The target is an MmcQ/YjbR family DNA-binding protein from Oxalobacteraceae.

Target sequence: MKIQQAKALCRSLPGATEDVKWESTLVFSVGGKMFAATDNGHHARRLSLKVDDDLFLGLTGRDGIIPAPYLARAKWIRIEDIQTVSDAELIDLIKRAHQLILHKLSKKLQREILGDAQA

Starting nanobody, numbered sequentially along its chain: DVQLVESGGGLVQAGGSLRLSCAASGFTISDYSMYWGRQAPGKGREWVSGIVWNDGETAYASSVKGRFTISRDNAKNTLYLQMNNLKPEDTALYYCAKNPGSIGSFPVYWGQGTQVTVSS

Predicted structure:
């Protein structure tokens, strides 16, 4: 998967917003909380994501995946080149990052983003 | 006011095809990221496919990639989902949704949905 496809996935997830932070980092958020980040540019190859706490060690043990700088304690990983991860796995990681952050939001905000269908 | 009206659902045999439409009013669809979601009976909502505002780049859930195609017609302010090689597990209420813009707004707007039923 190329970076523009990964960005399109992030942008299209329920309630997703984006902003450029720290001059050059494109950040994707839900409810004002980050779930993914990458370099702002068409040729970016790396992607940082929130992951499940219990998957962090296994993921960062793989070649090309490291603890995300400044975010390792929050259990963020950085994939140095997203083209080295299968499309299916990358899609699931991005969706899970979004879900993990969405579920930390207040129940009111979760309902505003997802709608009342779960009630 | 923002409105999204889905159509094109129905009953189809496994292996068949359907094209869903989402007519939007109250906003310009090319200014916002849009997506299709679905909800099977007794299950939560599942994101299916999205299209981004700026370049029209598309994204798909792994379960539908290669079978479904999202597109839009900006002149008609309409979003589409072409669904090919349908399977019984694709049976769901399909809805389109408008994501917020790049900063600050959180209402996601969605339509009432159109039912797709795939028989074996």
């Amino acid at each position: 998967m190329k970076i523009q496809q990964a960005k399109a996935l992030c942008r299209s997830l329920p309630g997703a917003t984006e902003d450029v932070k720290w001059e050059s980092t494109l950040v994707f958020s839900v409810g004002g909380k980050m779930f993914a980040a990458t370099d702002n540019g068409h040729h970016a190859r790396r992607l940082s994501l929130k992951v499940d706490d219990d998957l962090f060690l296994g993921l960062t043990g793989r070649d090309g995946i490291i603890p995300a700088p400044y975010l390792a304690r929050a259990k963020w990983i950085r994939i140095e080149d997203i083209q080295t991860v299968s499309d299916a796995e990358l899609i699931d990681l991005i969706k899970r990052a979004h879900q993990l952050i969405l579920h930390k939001l207040s129940k009111k905000l979760q309902r505003e983003i997802l709608g009342d269908a779960q009630a | 006011d923002v409105q999204l009206v889905e159509s094109g659902g129905g009953l189809v045999q496994a292996g068949g095809s359907l094209r869903l439409s989402c007519a939007a009013s109250g906003f310009t669809i090319s200014d916002y990221s849009m997506y299709w979601g679905r909800q099977a009976p007794g299950k939560g909502r599942e994101w299916v496919s999205g299209i981004v505002w700026n370049d029209g780049e598309t994204a798909y859930a792994s379960s539908v990639k290669g079978r479904f195609t999202i597109s839009r017609d900006n002149a008609k302010n309409t979003l589409y989902l072409q669904m090919n090689n349908l399977k019984p597990e694709d049976t769901a209420l399909y809805y389109c949704a408008k994501n917020p813009g790049s900063i600050g707004s959180f209402p996601v707007y969605w339509g009432q949905g159109t039912q797709v039923t795939v028989s074996s």

All structures are computer models, and the effects on binding are predicted from them rather than measured.

## Variant 1: p.Phe106Tyr

The binder's Phe106, in CDR3, has no consistent contact with the target. Replacing it with tyrosine gives a large gain in predicted affinity, and the variant becomes the best design so far.

Tyr106 hydrogen-bonds to the backbone of target Gly15 and Gly31 and lies against both, as well as Leu109 and Ile113. Nearby, binder Pro107 meets target Glu112, and binder Val108 forms a backbone-to-backbone hydrogen bond with that residue. The gain probably reflects better seating of this whole stretch of CDR3.

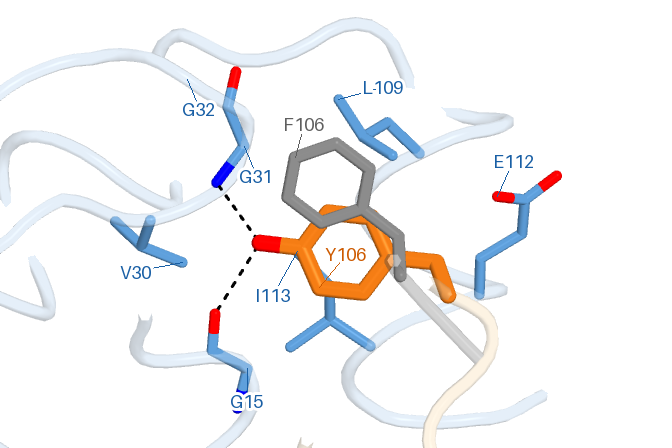
The p.Phe106Tyr site, with the old side chain in gray, the new one in orange and target residues, including Gly15, Gly31, Leu109 and Ile113, in blue. Only one of the repeated predictions is pictured each time, with dashes for its possible hydrogen bonds; only those that persist from model to model count as bonds in the text.

## Variant 2: p.Val52Leu

In CDR2, Val52 rests against Ala8 and Arg11 of a target helix. Predicted binding after p.Val52Leu is much weaker, so valine stays. The model finds no reliable placement for the binder, which suggests that the longer leucine does not fit against the helix.

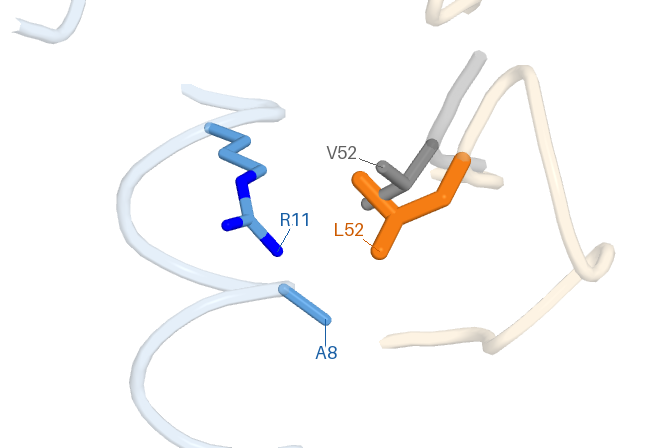
The p.Val52Leu site with target Ala8 and Arg11.

## Variant 3: p.Asn99Asp

Asn99 in CDR3 hydrogen-bonds to the backbone of target Ser12, Leu13 and Gly15 and touches Pro14. According to the prediction, p.Asn99Asp makes the binder far worse at holding the target, and it is dropped. No dependable bound structure emerges. Asparagine can donate hydrogen bonds to backbone carbonyls, whereas aspartate cannot and probably repels them.

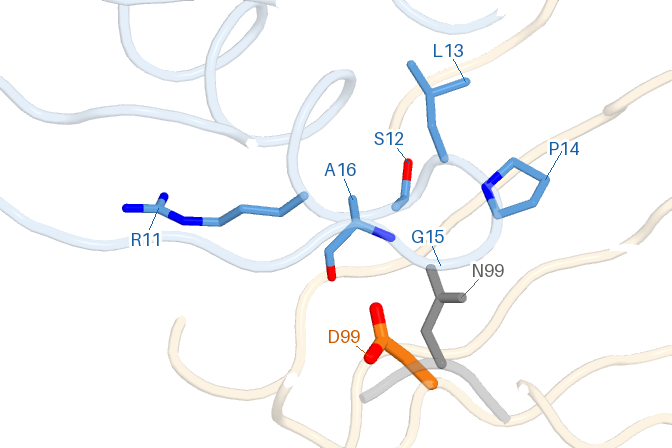
The p.Asn99Asp variant laid onto the earlier design's pose, beside target residues Arg11 to Ala16.

## Variant 4: p.Ser33Ala and p.Ile103Lys

Ser33 in CDR1 only grazes target Arg11 and Ser12, while Ile103 in CDR3 has no lasting contact. Given alanine and lysine, respectively, the binder is expected to bind better, and both replacements are carried forward. Ala33 grazes the same residues and Lys103 finds no regular partner, so the contacts do not explain the gain, and neither replacement can be credited alone.

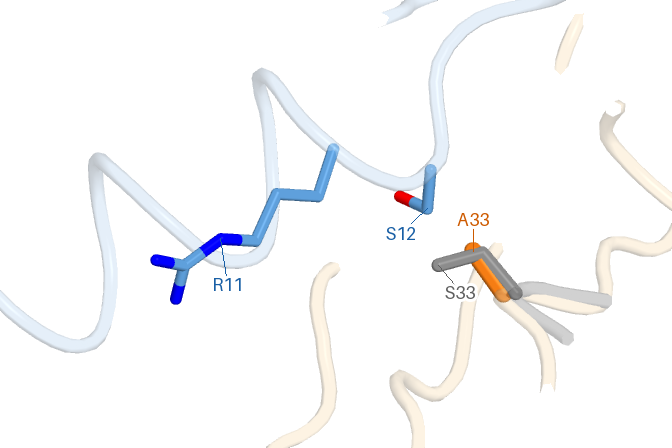
The p.Ser33Ala site with target Arg11 and Ser12.

## Variant 5: p.Pro107Arg

In the best design so far, Pro107 of CDR3 lightly touches target Glu112. The computed verdict on p.Pro107Arg is a gain, and the replacement is kept.

Arg107 likewise only brushes Glu112. Binder Tyr106 picks up target Gly32, and binder Ser62 leaves target Ala88. Binder Asn99 shifts its packing from target Pro14 to Gly15 and loses its hydrogen bond to Ser12. Attraction to the glutamate or a more adaptable loop may help, although no salt bridge appears.

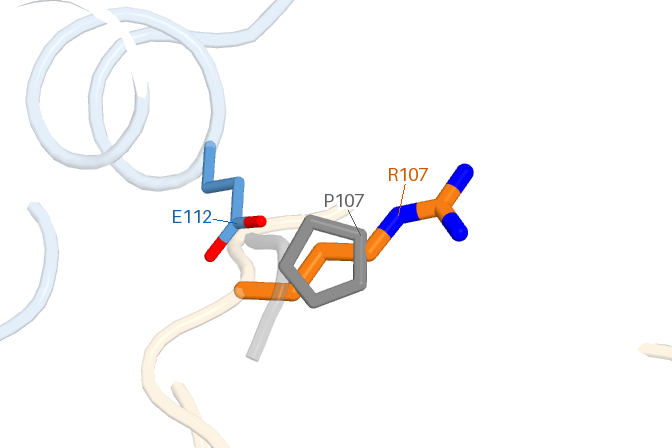
The p.Pro107Arg site with target Glu112.

## Variant 6: p.Glu57Ile

Glu57 in CDR2 lies against target Ala8. The p.Glu57Ile variant has about the same predicted affinity as the best design so far and is not adopted. Isoleucine keeps the Ala8 contact, while binder Arg45 loses target Ala117. Touching a methyl group apparently does not require the glutamate's charge.

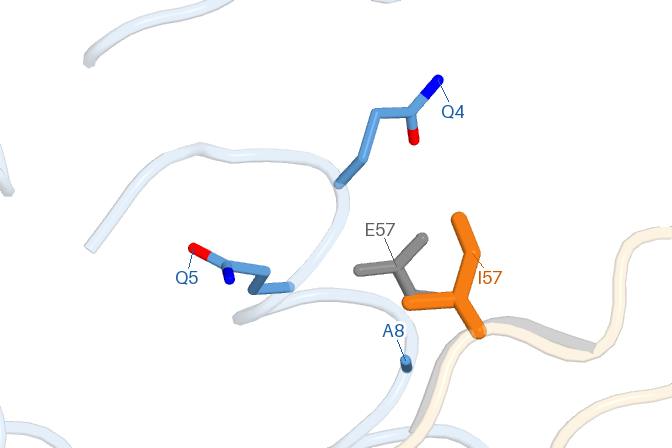
The p.Glu57Ile site with target Gln4, Gln5 and Ala8.

## Variant 7: p.Ala59Met

Ala59 in CDR2 sits against target Leu9. Modelled binding after p.Ala59Met is much weaker, and alanine is retained. Methionine reaches target Gln5 and Ala8 as well as Leu9, so wider contact does not guarantee a better interface. The long side chain may crowd a helix that alanine lets the binder approach closely.

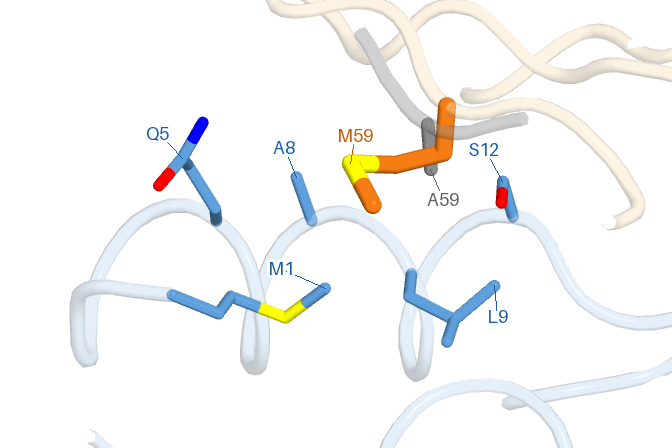
The p.Ala59Met site with target residues including Gln5, Ala8 and Leu9.

## Variant 8: p.Tyr35Arg

Tyr35 in CDR1 leans on Pro14 in a target loop. The prediction is that p.Tyr35Arg leaves the binder far less able to hold the target, so tyrosine stays. The complex cannot be modelled with confidence. A long, charged side chain is probably hard to accommodate beside the nonpolar proline ring.

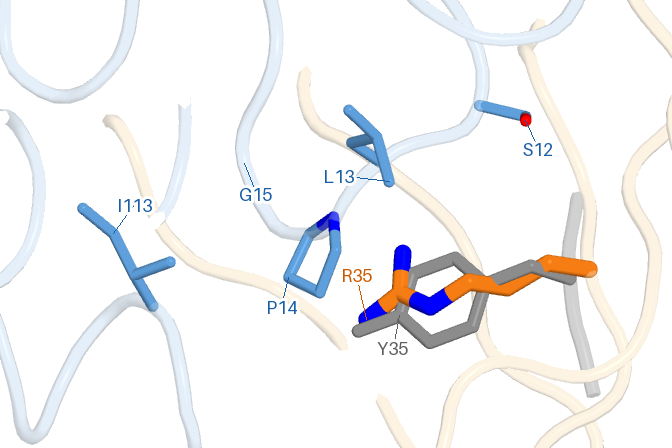
The p.Tyr35Arg site with target Ser12 to Gly15 and Ile113.

## Variant 9: p.Asn54Lys and p.Glu57Ile

Within CDR2, Asn54 has no regular target partner and Glu57 contacts target Ala8. With lysine at 54 and isoleucine at 57, the binder is expected to bind about as well as before, and neither is kept. Lys54 stays unengaged and Ile57 still meets Ala8, consistent with two tolerant positions.

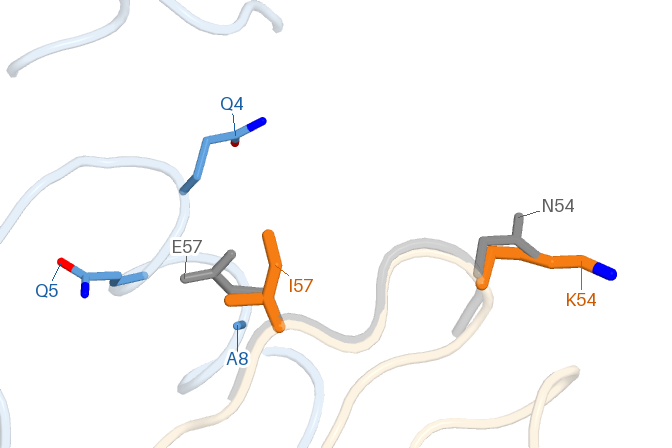
The p.Glu57Ile and p.Asn54Lys sites with target Gln4, Gln5 and Ala8.

## Variant 10: p.Ile51His

Ile51 in CDR2 makes only marginal contact with target Ser12. Evaluation of p.Ile51His returns a predicted loss, so isoleucine remains. Histidine touches Ser12 just as faintly, and the contacts leave the result unexplained. This position usually faces a nanobody's core, where a polar ring could disturb the support for CDR2.

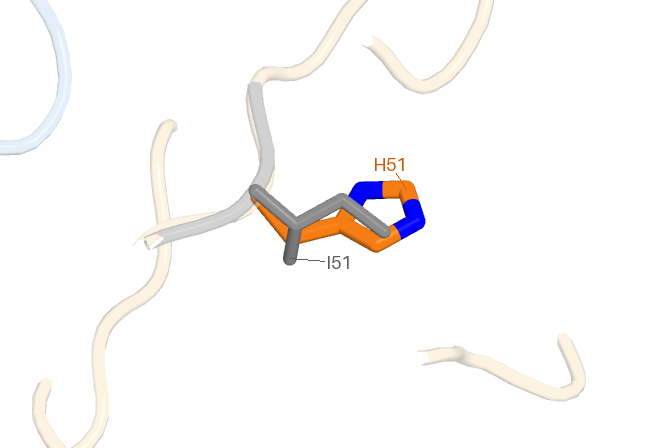
The p.Ile51His site, with no target residue near enough to be drawn.

## Variant 11: p.Gly50Leu

Gly50 in CDR2 just brushes target Ser12. The p.Gly50Leu variant shows a large loss of predicted affinity and is set aside. It has no convincing bound arrangement. Glycine may matter for the room it leaves, which a leucine side chain would fill at the expense of the target helix.

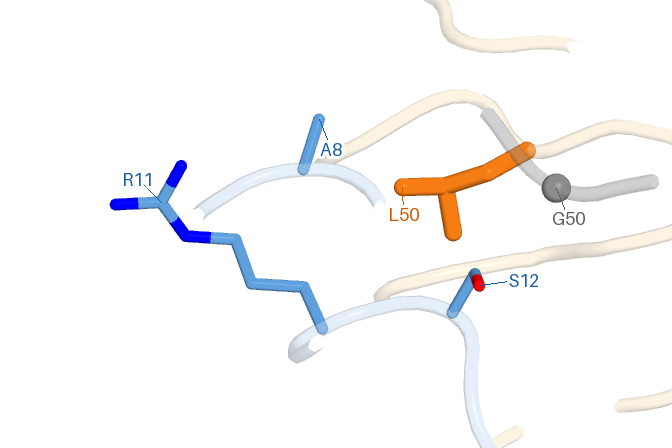
The p.Gly50Leu site with target Ala8, Arg11 and Ser12.

## Variant 12: p.Glu57Ile and p.Ser105Asp

Binder Glu57 touches target Ala8, whereas Ser105 in CDR3 makes no persistent contact. Computed binding after p.Glu57Ile and p.Ser105Asp is essentially unchanged, and the best design so far stands. Ile57 preserves the Ala8 contact and Asp105 only skims target Thr17, probably too lightly to matter.

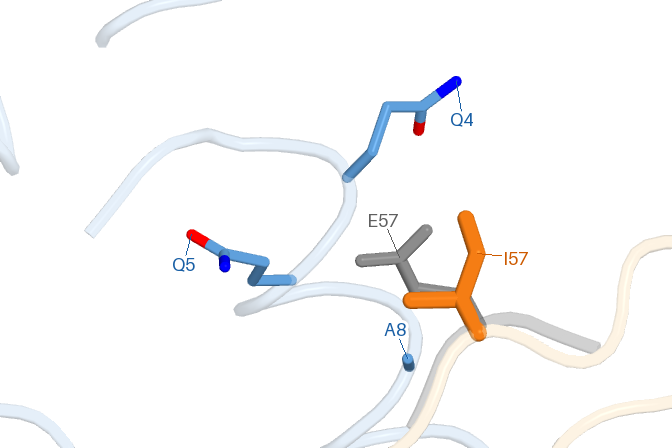
The p.Glu57Ile replacement beside target Gln4, Gln5 and Ala8.

## Variant 13: p.Val52Thr and p.Pro100Gly

Binder Val52 contacts target Ala8 and Arg11, and Pro100 in CDR3 covers target Gly15 and Thr17. According to the prediction, p.Val52Thr with p.Pro100Gly greatly weakens the binder's hold, and both are discarded.

Thr52 keeps valine's partners, but Gly100 has no stable contact. Binder Arg45 and Asn99 stop packing against target Ala117 and Gly15, respectively, while binder Ser62 regains target Ala88. Losing proline's surface and rigidity is a plausible cause, although threonine's polarity may also contribute.

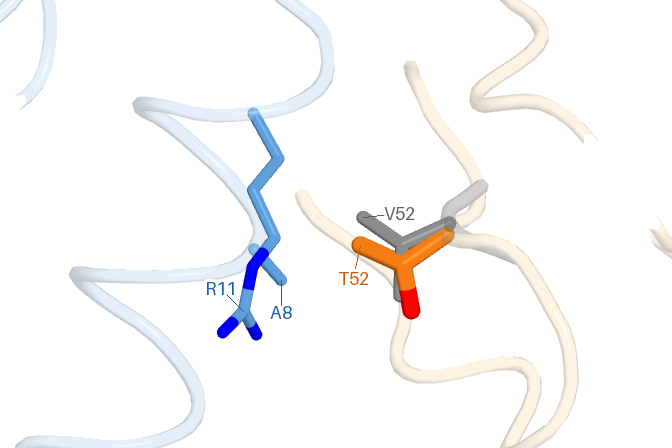
The p.Val52Thr site with target Ala8 and Arg11.

## Variant 14: p.Tyr35Leu and p.Gly50Gln

Binder Tyr35 rests on target Pro14, and binder Gly50 grazes target Ser12. If given leucine at 35 and glutamine at 50, the binder is expected to bind far worse, so neither is retained. No trustworthy complex results. Crowding at position 50 would agree with p.Gly50Leu, but this pair does not separate the two effects.

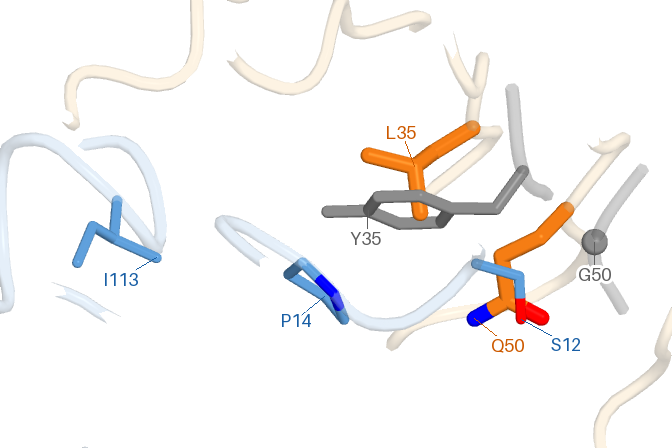
The p.Tyr35Leu and p.Gly50Gln sites with target Ser12, Pro14 and Ile113.

## Variant 15: p.Asn99Asp

In the binder that now carries Ala33, Lys103 and Arg107, Asn99 hydrogen-bonds to the backbone of target Arg11, Leu13 and Gly15 and lies against Gly15. The computed verdict on p.Asn99Asp is a large loss, and asparagine stays. The binder again cannot be placed reliably, supporting the inference that this site needs a hydrogen-bond donor.

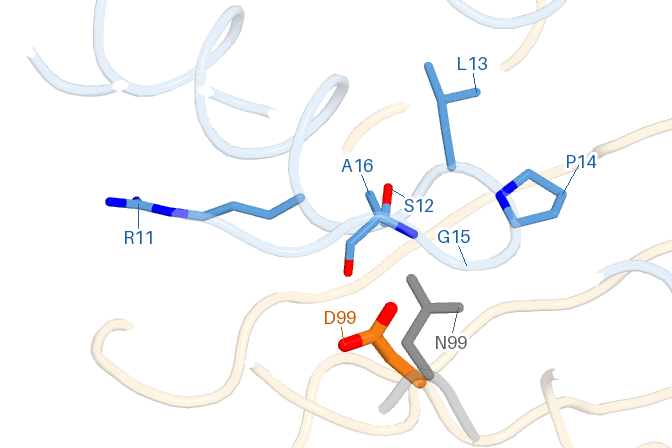
The p.Asn99Asp variant superimposed on the earlier design's pose, with target Arg11 to Ala16.

## Variant 16: p.Tyr106Phe

Binder Tyr106 now lies against target Gly31, Gly32 and Leu109, without the hydrogen bonds seen in variant 1. Returning it to phenylalanine gives roughly equal predicted affinity, and tyrosine is retained.

Phe106 touches the same residues, so the ring seems sufficient here. This contrasts with the large effect in the starting design. Possibly the replacements adopted since then help seat CDR3 without the hydroxyl.

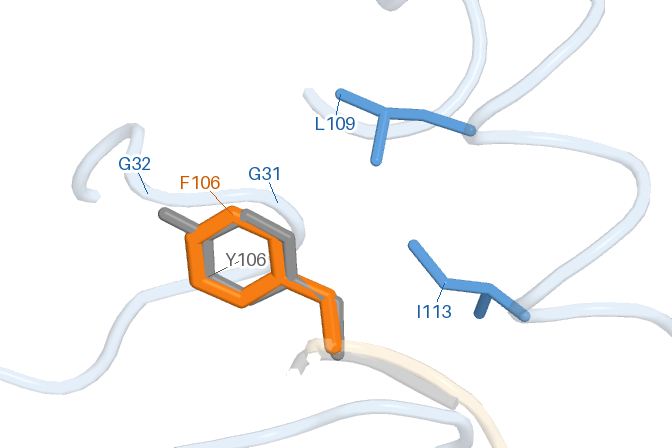
The p.Tyr106Phe site with target Gly31, Gly32, Leu109 and Ile113.

## Variant 17: p.Tyr35Thr

Binder Tyr35 has target Pro14 as its partner. Predicted binding after p.Tyr35Thr is about the same, and the replacement is not taken up.

Thr35 hydrogen-bonds to the backbone of target Ser12, while binder Asn99 and Val108 take over contact with Pro14. Binder Ser62 gains target Ala88, and binder Trp47 and Asn99 lose packing against target Ser12 and Gly15, respectively. These exchanges may offset the missing ring.

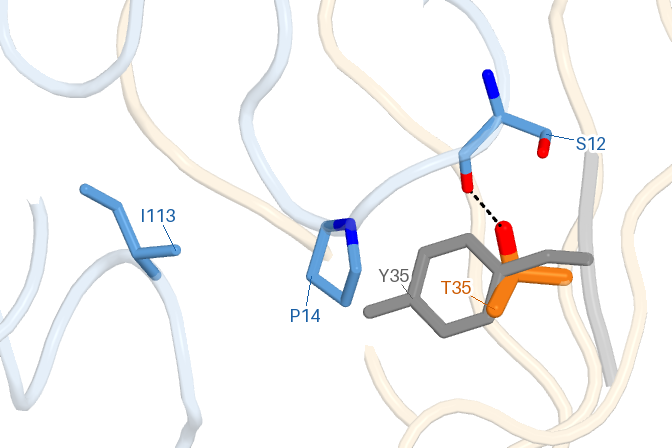
The p.Tyr35Thr site with target Ser12, Pro14 and Ile113.

## Variant 18: p.Tyr35Leu and p.Gly101Glu

Binder Tyr35 contacts target Pro14, and Gly101 in CDR3 skims target Thr17. The model rates the binder with p.Tyr35Leu and p.Gly101Glu as neither appreciably better nor worse at holding the target, and neither is carried forward.

Leu35 still meets Pro14, joined by binder Asn99 and Trp110, and Glu101 only skims Thr17. As in variant 17, packing is gained at target Ala88 and lost at Ser12 and Gly15. Leucine's tolerance here points to Gln50 as the likelier problem in variant 14.

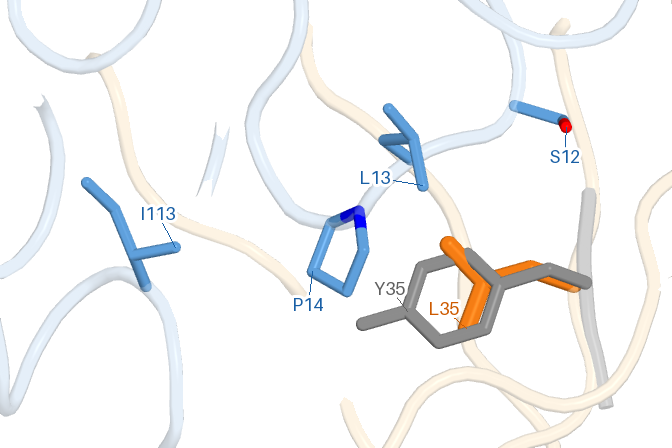
The p.Tyr35Leu site with target Ser12, Leu13, Pro14 and Ile113.

## Variant 19: p.Ala33Phe and p.Asn99Tyr

Binder Ala33 lightly touches target Arg11 and Ser12, while binder Asn99 bonds to the backbone of target Arg11, Leu13 and Gly15. With phenylalanine at 33 and tyrosine at 99, the binder is expected to bind much worse, and the pair is dropped. Modelling yields no credible complex. Either ring could crowd the interface, and tyrosine also removes the asparagine amide, so the cause remains unresolved.

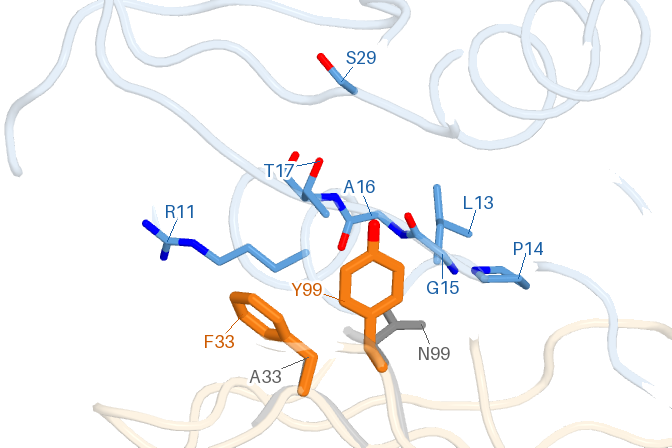
The p.Asn99Tyr and p.Ala33Phe variant laid onto the earlier design's pose, with target residues including Arg11, Leu13, Pro14 and Gly15.

## Overall design and interface preferences

The best design overall is variant 5, which carries p.Ser33Ala, p.Ile103Lys, p.Phe106Tyr and p.Pro107Arg. It is predicted to bind far better than the starting nanobody, and its interface is modelled with confidence.

Final sequence: DVQLVESGGGLVQAGGSLRLSCAASGFTISDYAMYWGRQAPGKGREWVSGIVWNDGETAYASSVKGRFTISRDNAKNTLYLQMNNLKPEDTALYYCAKNPGSKGSYRVYWGQGTQVTVSS

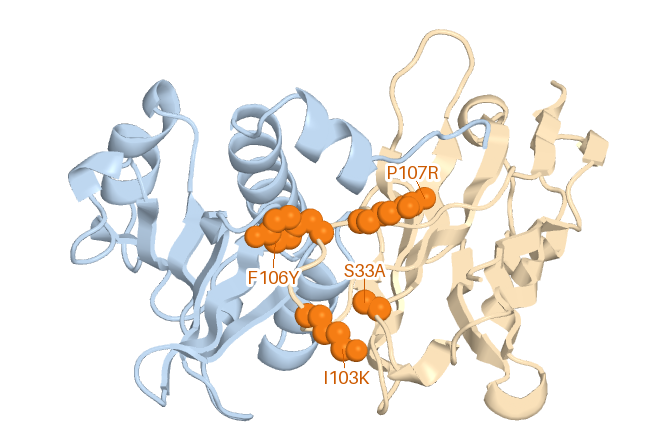
The final complex, with the target in pale blue, the binder in pale orange and side chains that differ from the start as orange spheres.

The predictions favor a binder that fits closely around the target's helix and loop from Ala8 to Gly15. Binder position 99 calls for asparagine, whose neutral amide bonds to the target backbone. Compact residues suit the face against the helix: Gly50, Val52 and Ala59. Binder Ile51 is worth keeping, as is probably Pro100. An aromatic ring at 106 covers target Gly31, Gly32 and Leu109, with tyrosine the safer choice across the designs compared. Arginine is preferred to proline at 107, and Ala33 and Lys103 are favored as a pair.

Several binder residues contribute modelled contacts but remain untested. Trp47 spans target Leu9, Ser12 to Pro14 and Lys95, and Trp53 meets target Arg11 and Glu18. Lys65 forms a salt bridge with target Asp87, while Val108, Trp110 and Arg45 engage the target's C-terminal stretch.

Binder position 57 accepts isoleucine, and position 35 accepts threonine or, in one pairing, leucine, all without predicted benefit. The predictions argue against arginine at 35, aspartate at 99, histidine at 51 and added bulk at 50, 52 or 59.